Designing a minibinder against acylphosphatase

An arginine at the start of a helix, just past a glycine-rich loop, is the most distinctive residue of this site on acylphosphatase. The binder was a helical protein of 86 residues. The structures and every effect on binding described here came from computation, not experiment.

Target sequence: MKRKRLTIHGRVQGVGFRAAAKQKADYLGICGWVKNQPDGTVLMEAEGEETVLNTFVDEISKGPTPFSSIRHIDQEDREDSKQHNKFKVIH

Starting binder: MEEVERKESRIYNIAMARAGTMTSREARALLREAEDLRDEVLRMRRRGEADPDDVEAALQTIEDLRFFIRLILAQAEAREAASGNQ

Here is the predicted structure of the unmutated complex.
Amino acid sequence: MKRKRLTIHGRVQGVGFRAAAKQKADYLGICGWVKNQPDGTVLMEAEGEETVLNTFVDEISKGPTPFSSIRHIDQEDREDSKQHNKFKVIH
Amino acid sequence: MEEVERKESRIYNIAMARAGTMTSREARALLREAEDLRDEVLRMRRRGEADPDDVEAALQTIEDLRFFIRLILAQAEAREAASGNQ
């Protein structure tokens, strides 16, 4: 079980990114949350089995909707579990 | 809330599959579906029928879907204007 915090830079707000992230997370069994930040980035926390989590991040990095584009993702590994039980779009 | 998430997924899947080919009429219809779903969730909130955190998460997801569909609508309108058959 691994947990990552991701800060996602690019054209990522107002383009369906959070809805797409939720759909991919639900399909893969990834838990956590995603939100827009005031600086135009998207902040996400994702928790799951390491190989599945890596797959999720790879999928996100490709730009998950036609209007989104990813310039850069800052990743921070976290060692503890937060006991997320689903993936949510939050404020 | 599982029913709401199923409807969110349906709307999302149509938007993703048809983003480049949807007519403006179809995009407006899909946007109305997202708005109706938002209204359904707001009714659930008023009636206390779901966990407040789940309700707020659903409203945020639907807001993101509405923005996505508005971009699809704008693109469809631009394609239709450029066709010269308008």

The binder met the target through its first and third helices. In each round, several swaps were made together in the parent sequence, the best binder up to that point.

Round 1 made Tyr12Arg/Asp64Arg/Leu71Val. Tyr12 had rested on the target's Ala19, Ala20 and Gln23, and Leu71 on its Val15 and Phe67. Asp64 had paired with target Arg18 and hydrogen-bonded to the backbone from Phe17 to Ala19. Per the model, the swaps probably lowered affinity sharply, and no reliable pose emerged. An arginine facing Arg18 and its neighbouring backbone amides may have been repelled.

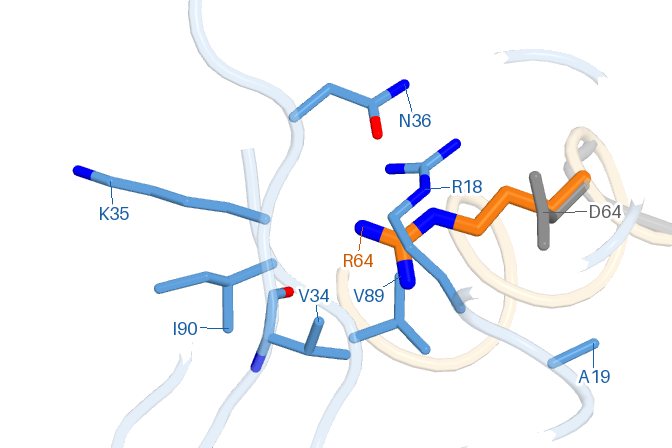
Asp64Arg laid onto the parent's pose near target Arg18 and Ala19, with the old side chain gray, the new one orange and target residues blue. Dashes in these pictures mark polar contacts in a single prediction; some don't hold up in repeat predictions, and the text doesn't count them.

Round 2 made Met16Ile/Phe68Gln/Leu71Val. Met16 had touched the target's Thr65 and Pro66, Phe68 those residues plus Val15, Gly16 and Phe67, and Leu71 its Val15 and Phe67. This sequence was predicted to bind far more loosely and could not be placed with confidence. A polar glutamine and a shorter valine probably covered this largely nonpolar patch poorly.

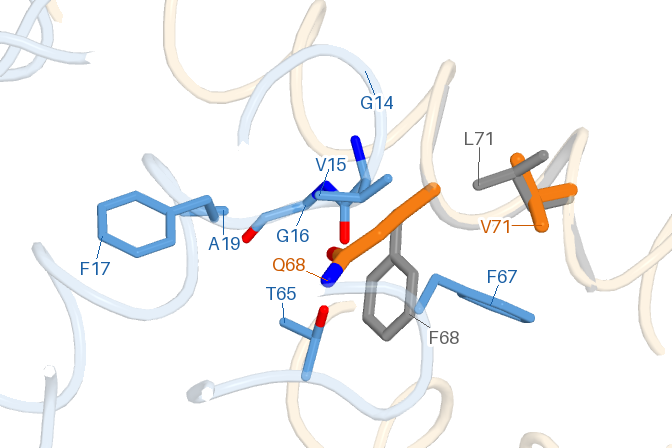
Phe68Gln/Leu71Val laid onto the parent's pose near target Val15, Gly16, Thr65 and Phe67.

Round 3 made Ser9Gln/Met16Ala/Leu65Thr. Ser9 had hydrogen-bonded to the target's Gln23, while Met16 lay on its Thr65 and Pro66 and Leu65 on its Ala19. The modelled complex was much less tight than the parent's. Gln9 bonded to target Asp26 instead, Ala16 lost contact, and Thr65 of the binder only grazed target Ala19. Shrinking both hydrophobic side chains probably cost too much packing.

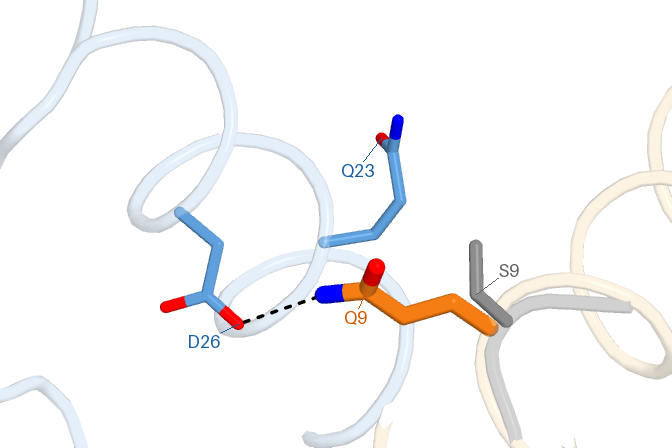
Ser9Gln beside target Gln23 and Asp26.

Round 4 made Tyr12Phe/Phe68Met/Ile69Thr. Tyr12 had sat on the target's Ala19, Ala20 and Gln23, Phe68 had bridged its Val15 and Phe67 loops, and Ile69 had no lasting contact. Per the model, affinity probably changed little, and the parent stayed. Phe12 kept the tyrosine's partners, suggesting a dispensable hydroxyl, and Met68 still reached target Gly16, Thr65 and Phe67.

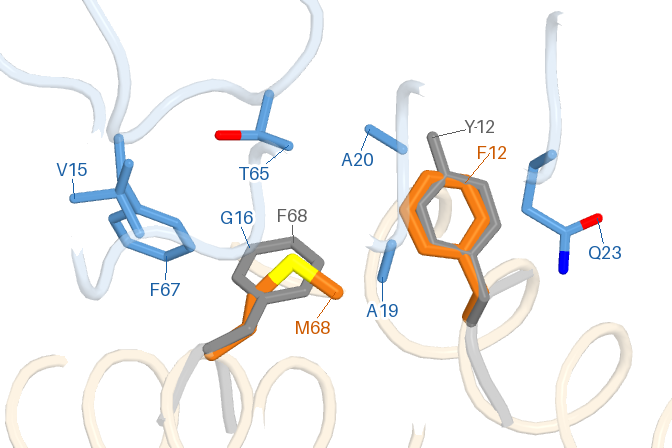
Phe68Met/Tyr12Phe among target Gly16, Ala19, Gln23, Thr65 and Phe67.

Round 5 made Tyr12Pro/Phe67Leu/Phe68Leu. The binder's Phe67 had touched target Gly14, Phe68 both target loops, and Tyr12 the target helix. The sequence was predicted to bind far more loosely. Leu67 lost contact, Leu68 held only target Thr65 and Phe67, and Pro12 only target Gln23. Proline probably distorted the first helix, since the binder's Glu5 and Ser9 also lost their partners.

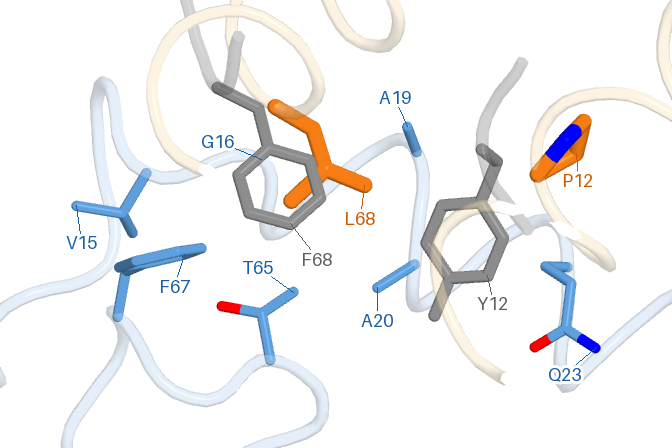
Phe68Leu/Tyr12Pro near target Ala19, Gln23, Thr65 and Phe67.

Round 6 made Asp54Trp/Leu71Tyr/Ile72Ala. Asp54 had formed salt bridges with the target's Lys86 and Lys88, Leu71 had met its Val15 and Phe67, and Ile72 its Phe67. The complex was computed to be far weaker, with no dependable pose. Losing a charge pairing and reshaping the cover over target Phe67 could each have contributed.

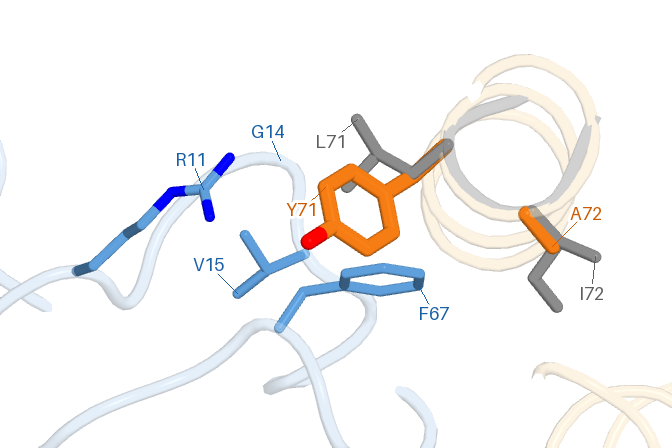
Leu71Tyr/Ile72Ala laid onto the parent's pose near target Val15 and Phe67.

Round 7 made Glu8Leu/Ala57Leu/Gln60Asp. Glu8 had brushed the target's Lys22 and Gln23, Ala57 had sat against its Lys88, and Gln60 had hydrogen-bonded to its Arg18 and His91. Per the model, affinity probably fell steeply, and the pose was uncertain. Leucine may have crowded the target's C-terminal segment, or aspartate may have been too short to replace glutamine.

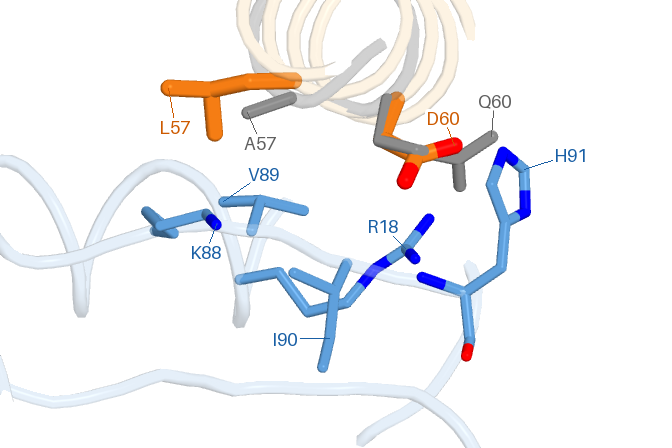
Gln60Asp/Ala57Leu near target Arg18, Lys88, Val89 and His91.

Round 8 made Phe67Glu/Phe68Met/Ile72Val. The binder's Phe67 had touched only target Gly14, Phe68 had spanned both target loops, and Ile72 had met target Phe67. This sequence was predicted to bind more tightly and became the parent. Glu67 stayed on target Gly14, Met68 lay on target Val15, Gly16, Thr65 and Phe67, and Val72 kept its partner. An acid may suit the edge of the glycine-rich loop, but the contacts did not explain the gain, and no swap was isolated.

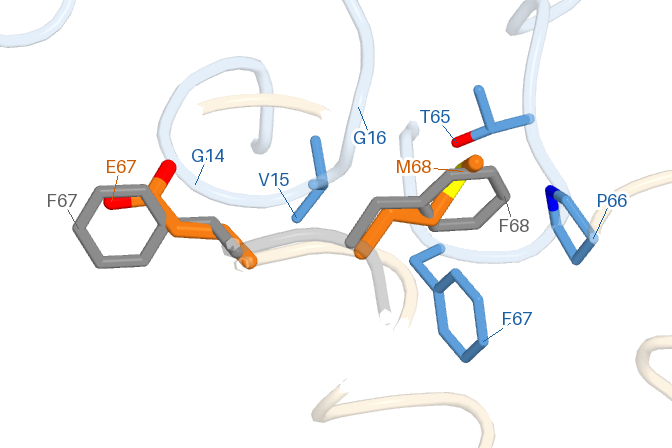
Phe68Met/Phe67Glu against target Gly14, Val15, Gly16, Thr65 and Phe67.

Round 9 made Met16Val/Ala57Ser/Thr61Val. Met16 had rested on the target's Thr65 and Pro66, Ala57 on its Lys88, and Thr61 had only skimmed its Ala19, Lys22 and Val89. The modelled complex was tighter than the parent's, and these swaps were carried forward. Ser57 added a hydrogen bond to the backbone of target Val89, and Val61 packed against target Lys22 and Val89. Val16 kept target Pro66, while the binder's Ala19 reached target Phe67. A closer fit along the target's C-terminal segment plausibly helped, though the credit was shared.

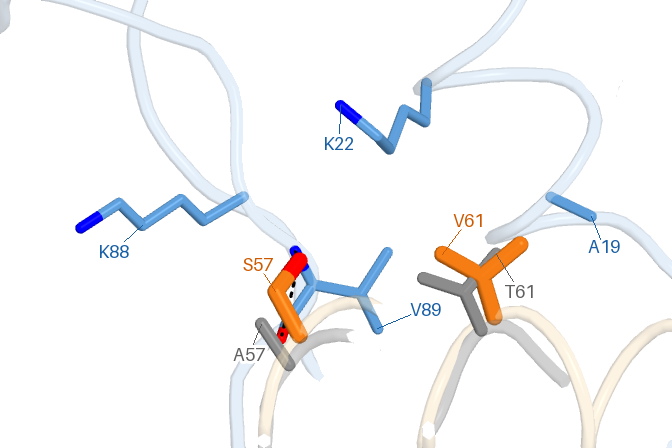
Thr61Val/Ala57Ser beside target Lys22, Lys88 and Val89.

Round 10 made Val16Ile/Met68Tyr/Leu71Ile. Val16 had touched the target's Pro66, Met68 both its loops, and Leu71 its Val15 and Phe67. Per the model, the swaps probably reduced affinity greatly. Ile16 moved to target Thr65, Tyr68 traded that residue for Pro66, and the binder's Ala19 left target Phe67. Ile71 kept the leucine's partners, so altered shape seemed a likelier cause than missing contact.

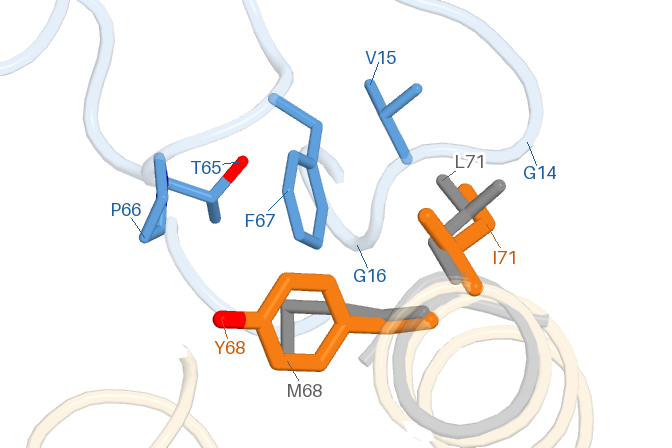
Met68Tyr/Leu71Ile near target Val15, Thr65, Pro66 and Phe67.

Round 11 made Ser9Ala/Gln60His/Leu65His. Ser9 and Gln60 had hydrogen-bonded to the target's Gln23 and Arg18 respectively, and Leu65 had covered its Ala19. The sequence was predicted to bind more loosely. Both hydrogen bonds disappeared, although His60 still lay along target Val89 to His91. His65 hardly reached target Ala19, where a polar ring was probably a poor substitute for leucine.

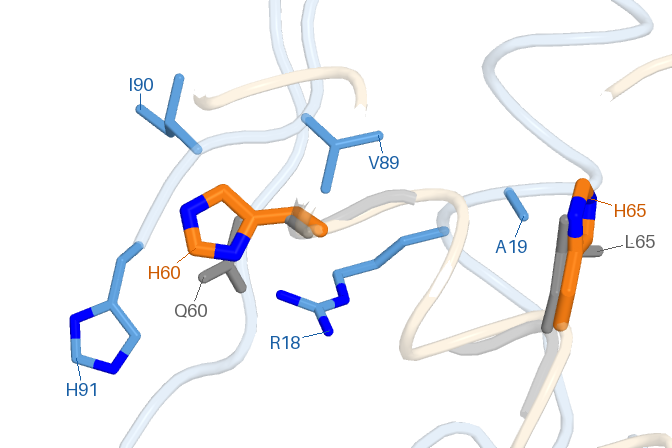
Gln60His/Leu65His near target Arg18, Ala19, Val89 and His91.

Round 12 made Tyr12Phe/Glu67Gly/Val72Ile. Tyr12 had lain on the target helix, Glu67 on target Gly14 and Val72 on target Phe67. The complex was computed to be about as tight as the parent's, and the swaps were not kept. Phe12 additionally touched target Thr65, Ile72 kept its partner, and Gly67 made only faint contact. The acid at binder position 67 therefore appeared nonessential.

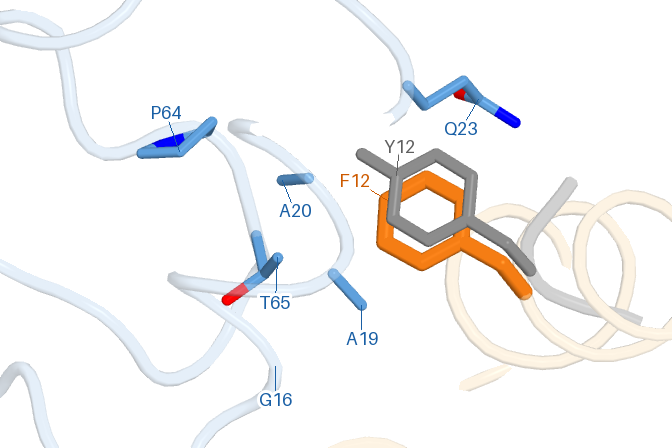
Tyr12Phe among target Ala19, Ala20, Gln23 and Thr65.

Round 13 made Glu5Asp/Tyr12Arg/Glu67Lys. Glu5 had formed a salt bridge with the target's Lys22, Tyr12 had covered its Ala19, Ala20 and Gln23, and Glu67 its Gly14. Per the model, affinity probably dropped sharply. The shorter Asp5 lost its bridge, Arg12 lost target Ala20, and Lys67 stayed on target Gly14. Added positive charge probably suited this basic site badly.

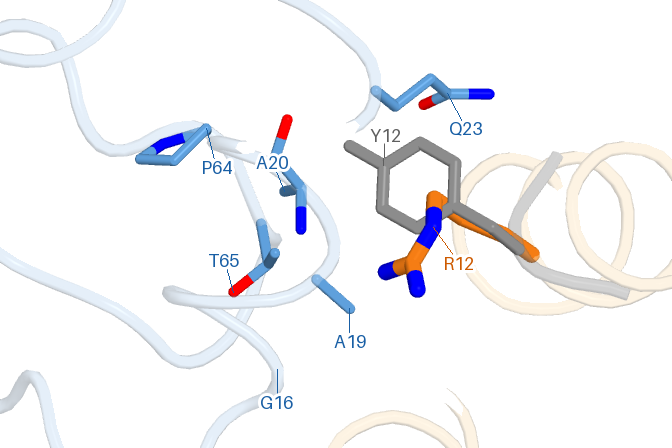
Tyr12Arg near target Ala19, Ala20 and Gln23.

Round 14 made Glu8Gln/Tyr12Val/Asp53Asn. Glu8 had no stable partner, Tyr12 had sat on the target helix, and Asp53 had paired with target Lys88. Predicted tightness was essentially unchanged, so the parent stayed. Asn53 still touched that lysine, Val12 held target Ala20 and Gln23, and the binder's Asn13 gained a hydrogen bond to target Gln23. Apparently neither the ring nor that salt bridge was required.

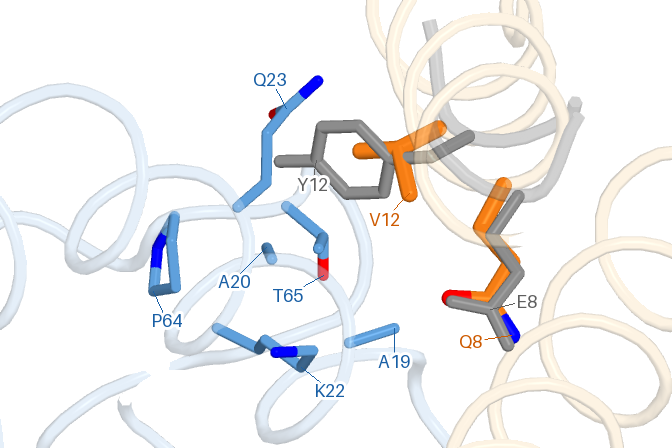
Tyr12Val/Glu8Gln near target Ala20, Lys22 and Gln23.

Round 15 made Glu8Thr/Leu65Phe/Leu71Met. Glu8 had been unengaged, Leu65 had touched the target's Ala19, and Leu71 its Val15 and Phe67. The modelled complex was far less tight. Phe65 and Met71 kept those partners, but the binder's Glu5 lost target Lys22 and Tyr12 lost target Ala19. The bulkier phenylalanine may have displaced the first helix.

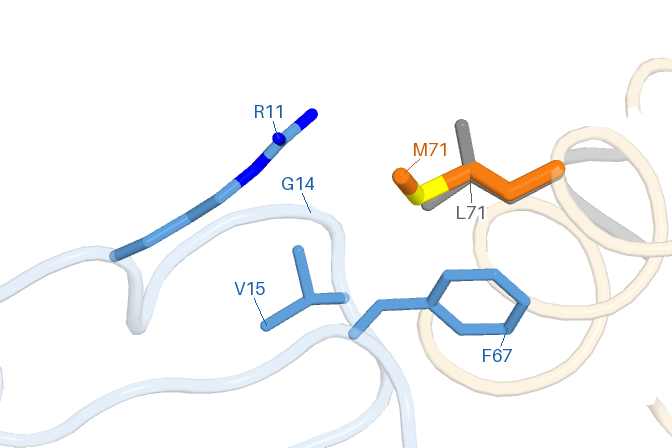
Leu71Met beside target Val15 and Phe67.

Round 16 made Ser9Ala/Tyr12Leu/Asp64Gly. Ser9 had bonded to target Gln23, Tyr12 had lain on the same helix, and Asp64 had engaged target Arg18 and the surrounding backbone. Per the model, affinity probably stayed about level, and the parent was retained. Gly64 lost the salt bridge and hydrogen bonds, while Leu12 held target Ala20 and Gln23. The binder's Asn13 and Val61 picked up target Gln23 and Ala19 respectively, perhaps compensating. Burying aspartate may also have cost about as much as its bonds returned.

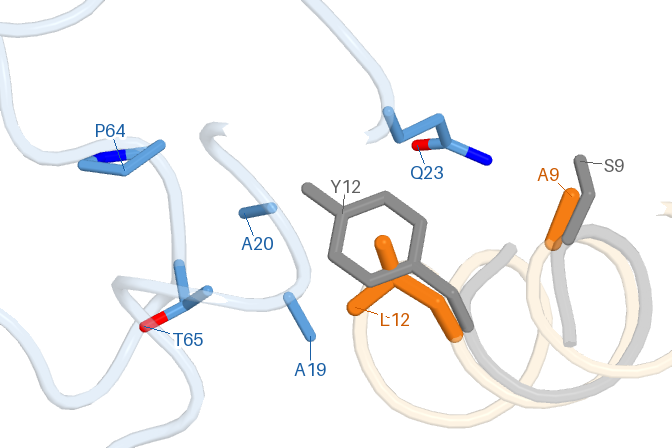
Tyr12Leu/Ser9Ala near target Ala20 and Gln23.

Round 17 made Tyr12Leu/Asp64Gly/Glu67Asp, at positions that had touched the target helix, its Arg18 and its Gly14 respectively. This sequence was predicted to bind about as tightly as the parent and was not adopted. Asp67 stayed on target Gly14, and the binder's Asn13 and Val61 made the same new contacts as in round 16. Again, the aspartate at binder position 64 seemed less necessary than its bonds implied.

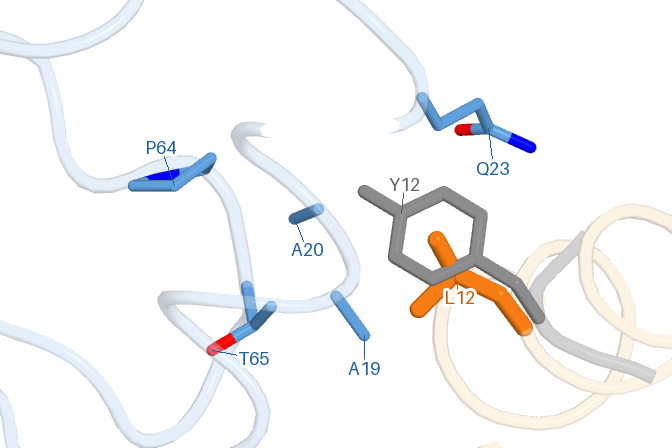
Tyr12Leu near target Ala19, Ala20 and Gln23.

The best design was that of round 9, carrying Met16Val/Ala57Ser/Thr61Val/Phe67Glu/Phe68Met/Ile72Val. It had a confidently modelled interface and was predicted to bind far more tightly than the start.

Final binder: MEEVERKESRIYNIAVARAGTMTSREARALLREAEDLRDEVLRMRRRGEADPDDVESALQVIEDLREMIRLVLAQAEAREAASGNQ

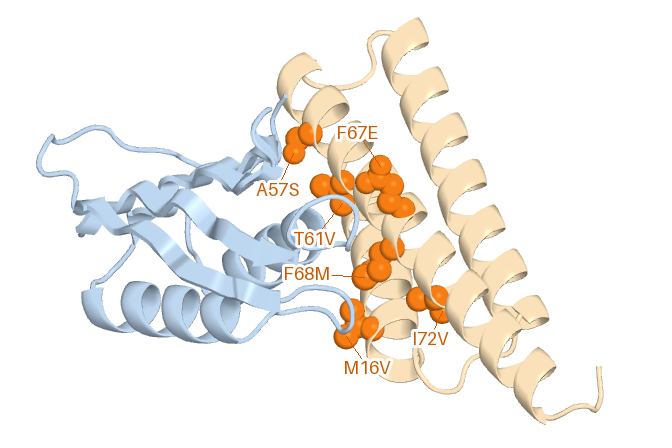
The whole final complex, with the target pale blue, the binder pale orange and side chains that differ from the start as orange spheres.

The predictions favored well-fitted nonpolar cover on the target's Val15, Ala19 and Thr65 to Phe67. On the binder, that meant valine or methionine at 16, methionine or phenylalanine at 68, valine or isoleucine at 72, and leucine at 65 and 71. Every variant replacing either leucine fared worse, though always alongside other swaps. Binder position 12 accepted several hydrophobic side chains.

Along the target's Lys88 to His91, the predictions favored a small serine at binder position 57, glutamine at 60 and valine at 61, with Glu5 and Asp54 facing the target's lysines. Near target Arg18 and the glycine-rich loop, binder positions 64 and 67 took either an acid or glycine. The changes to avoid, judging from the combinations that fared badly, were positive charge at 12, 64 or 67, proline in the first helix, and added bulk at 54, 57 or 65.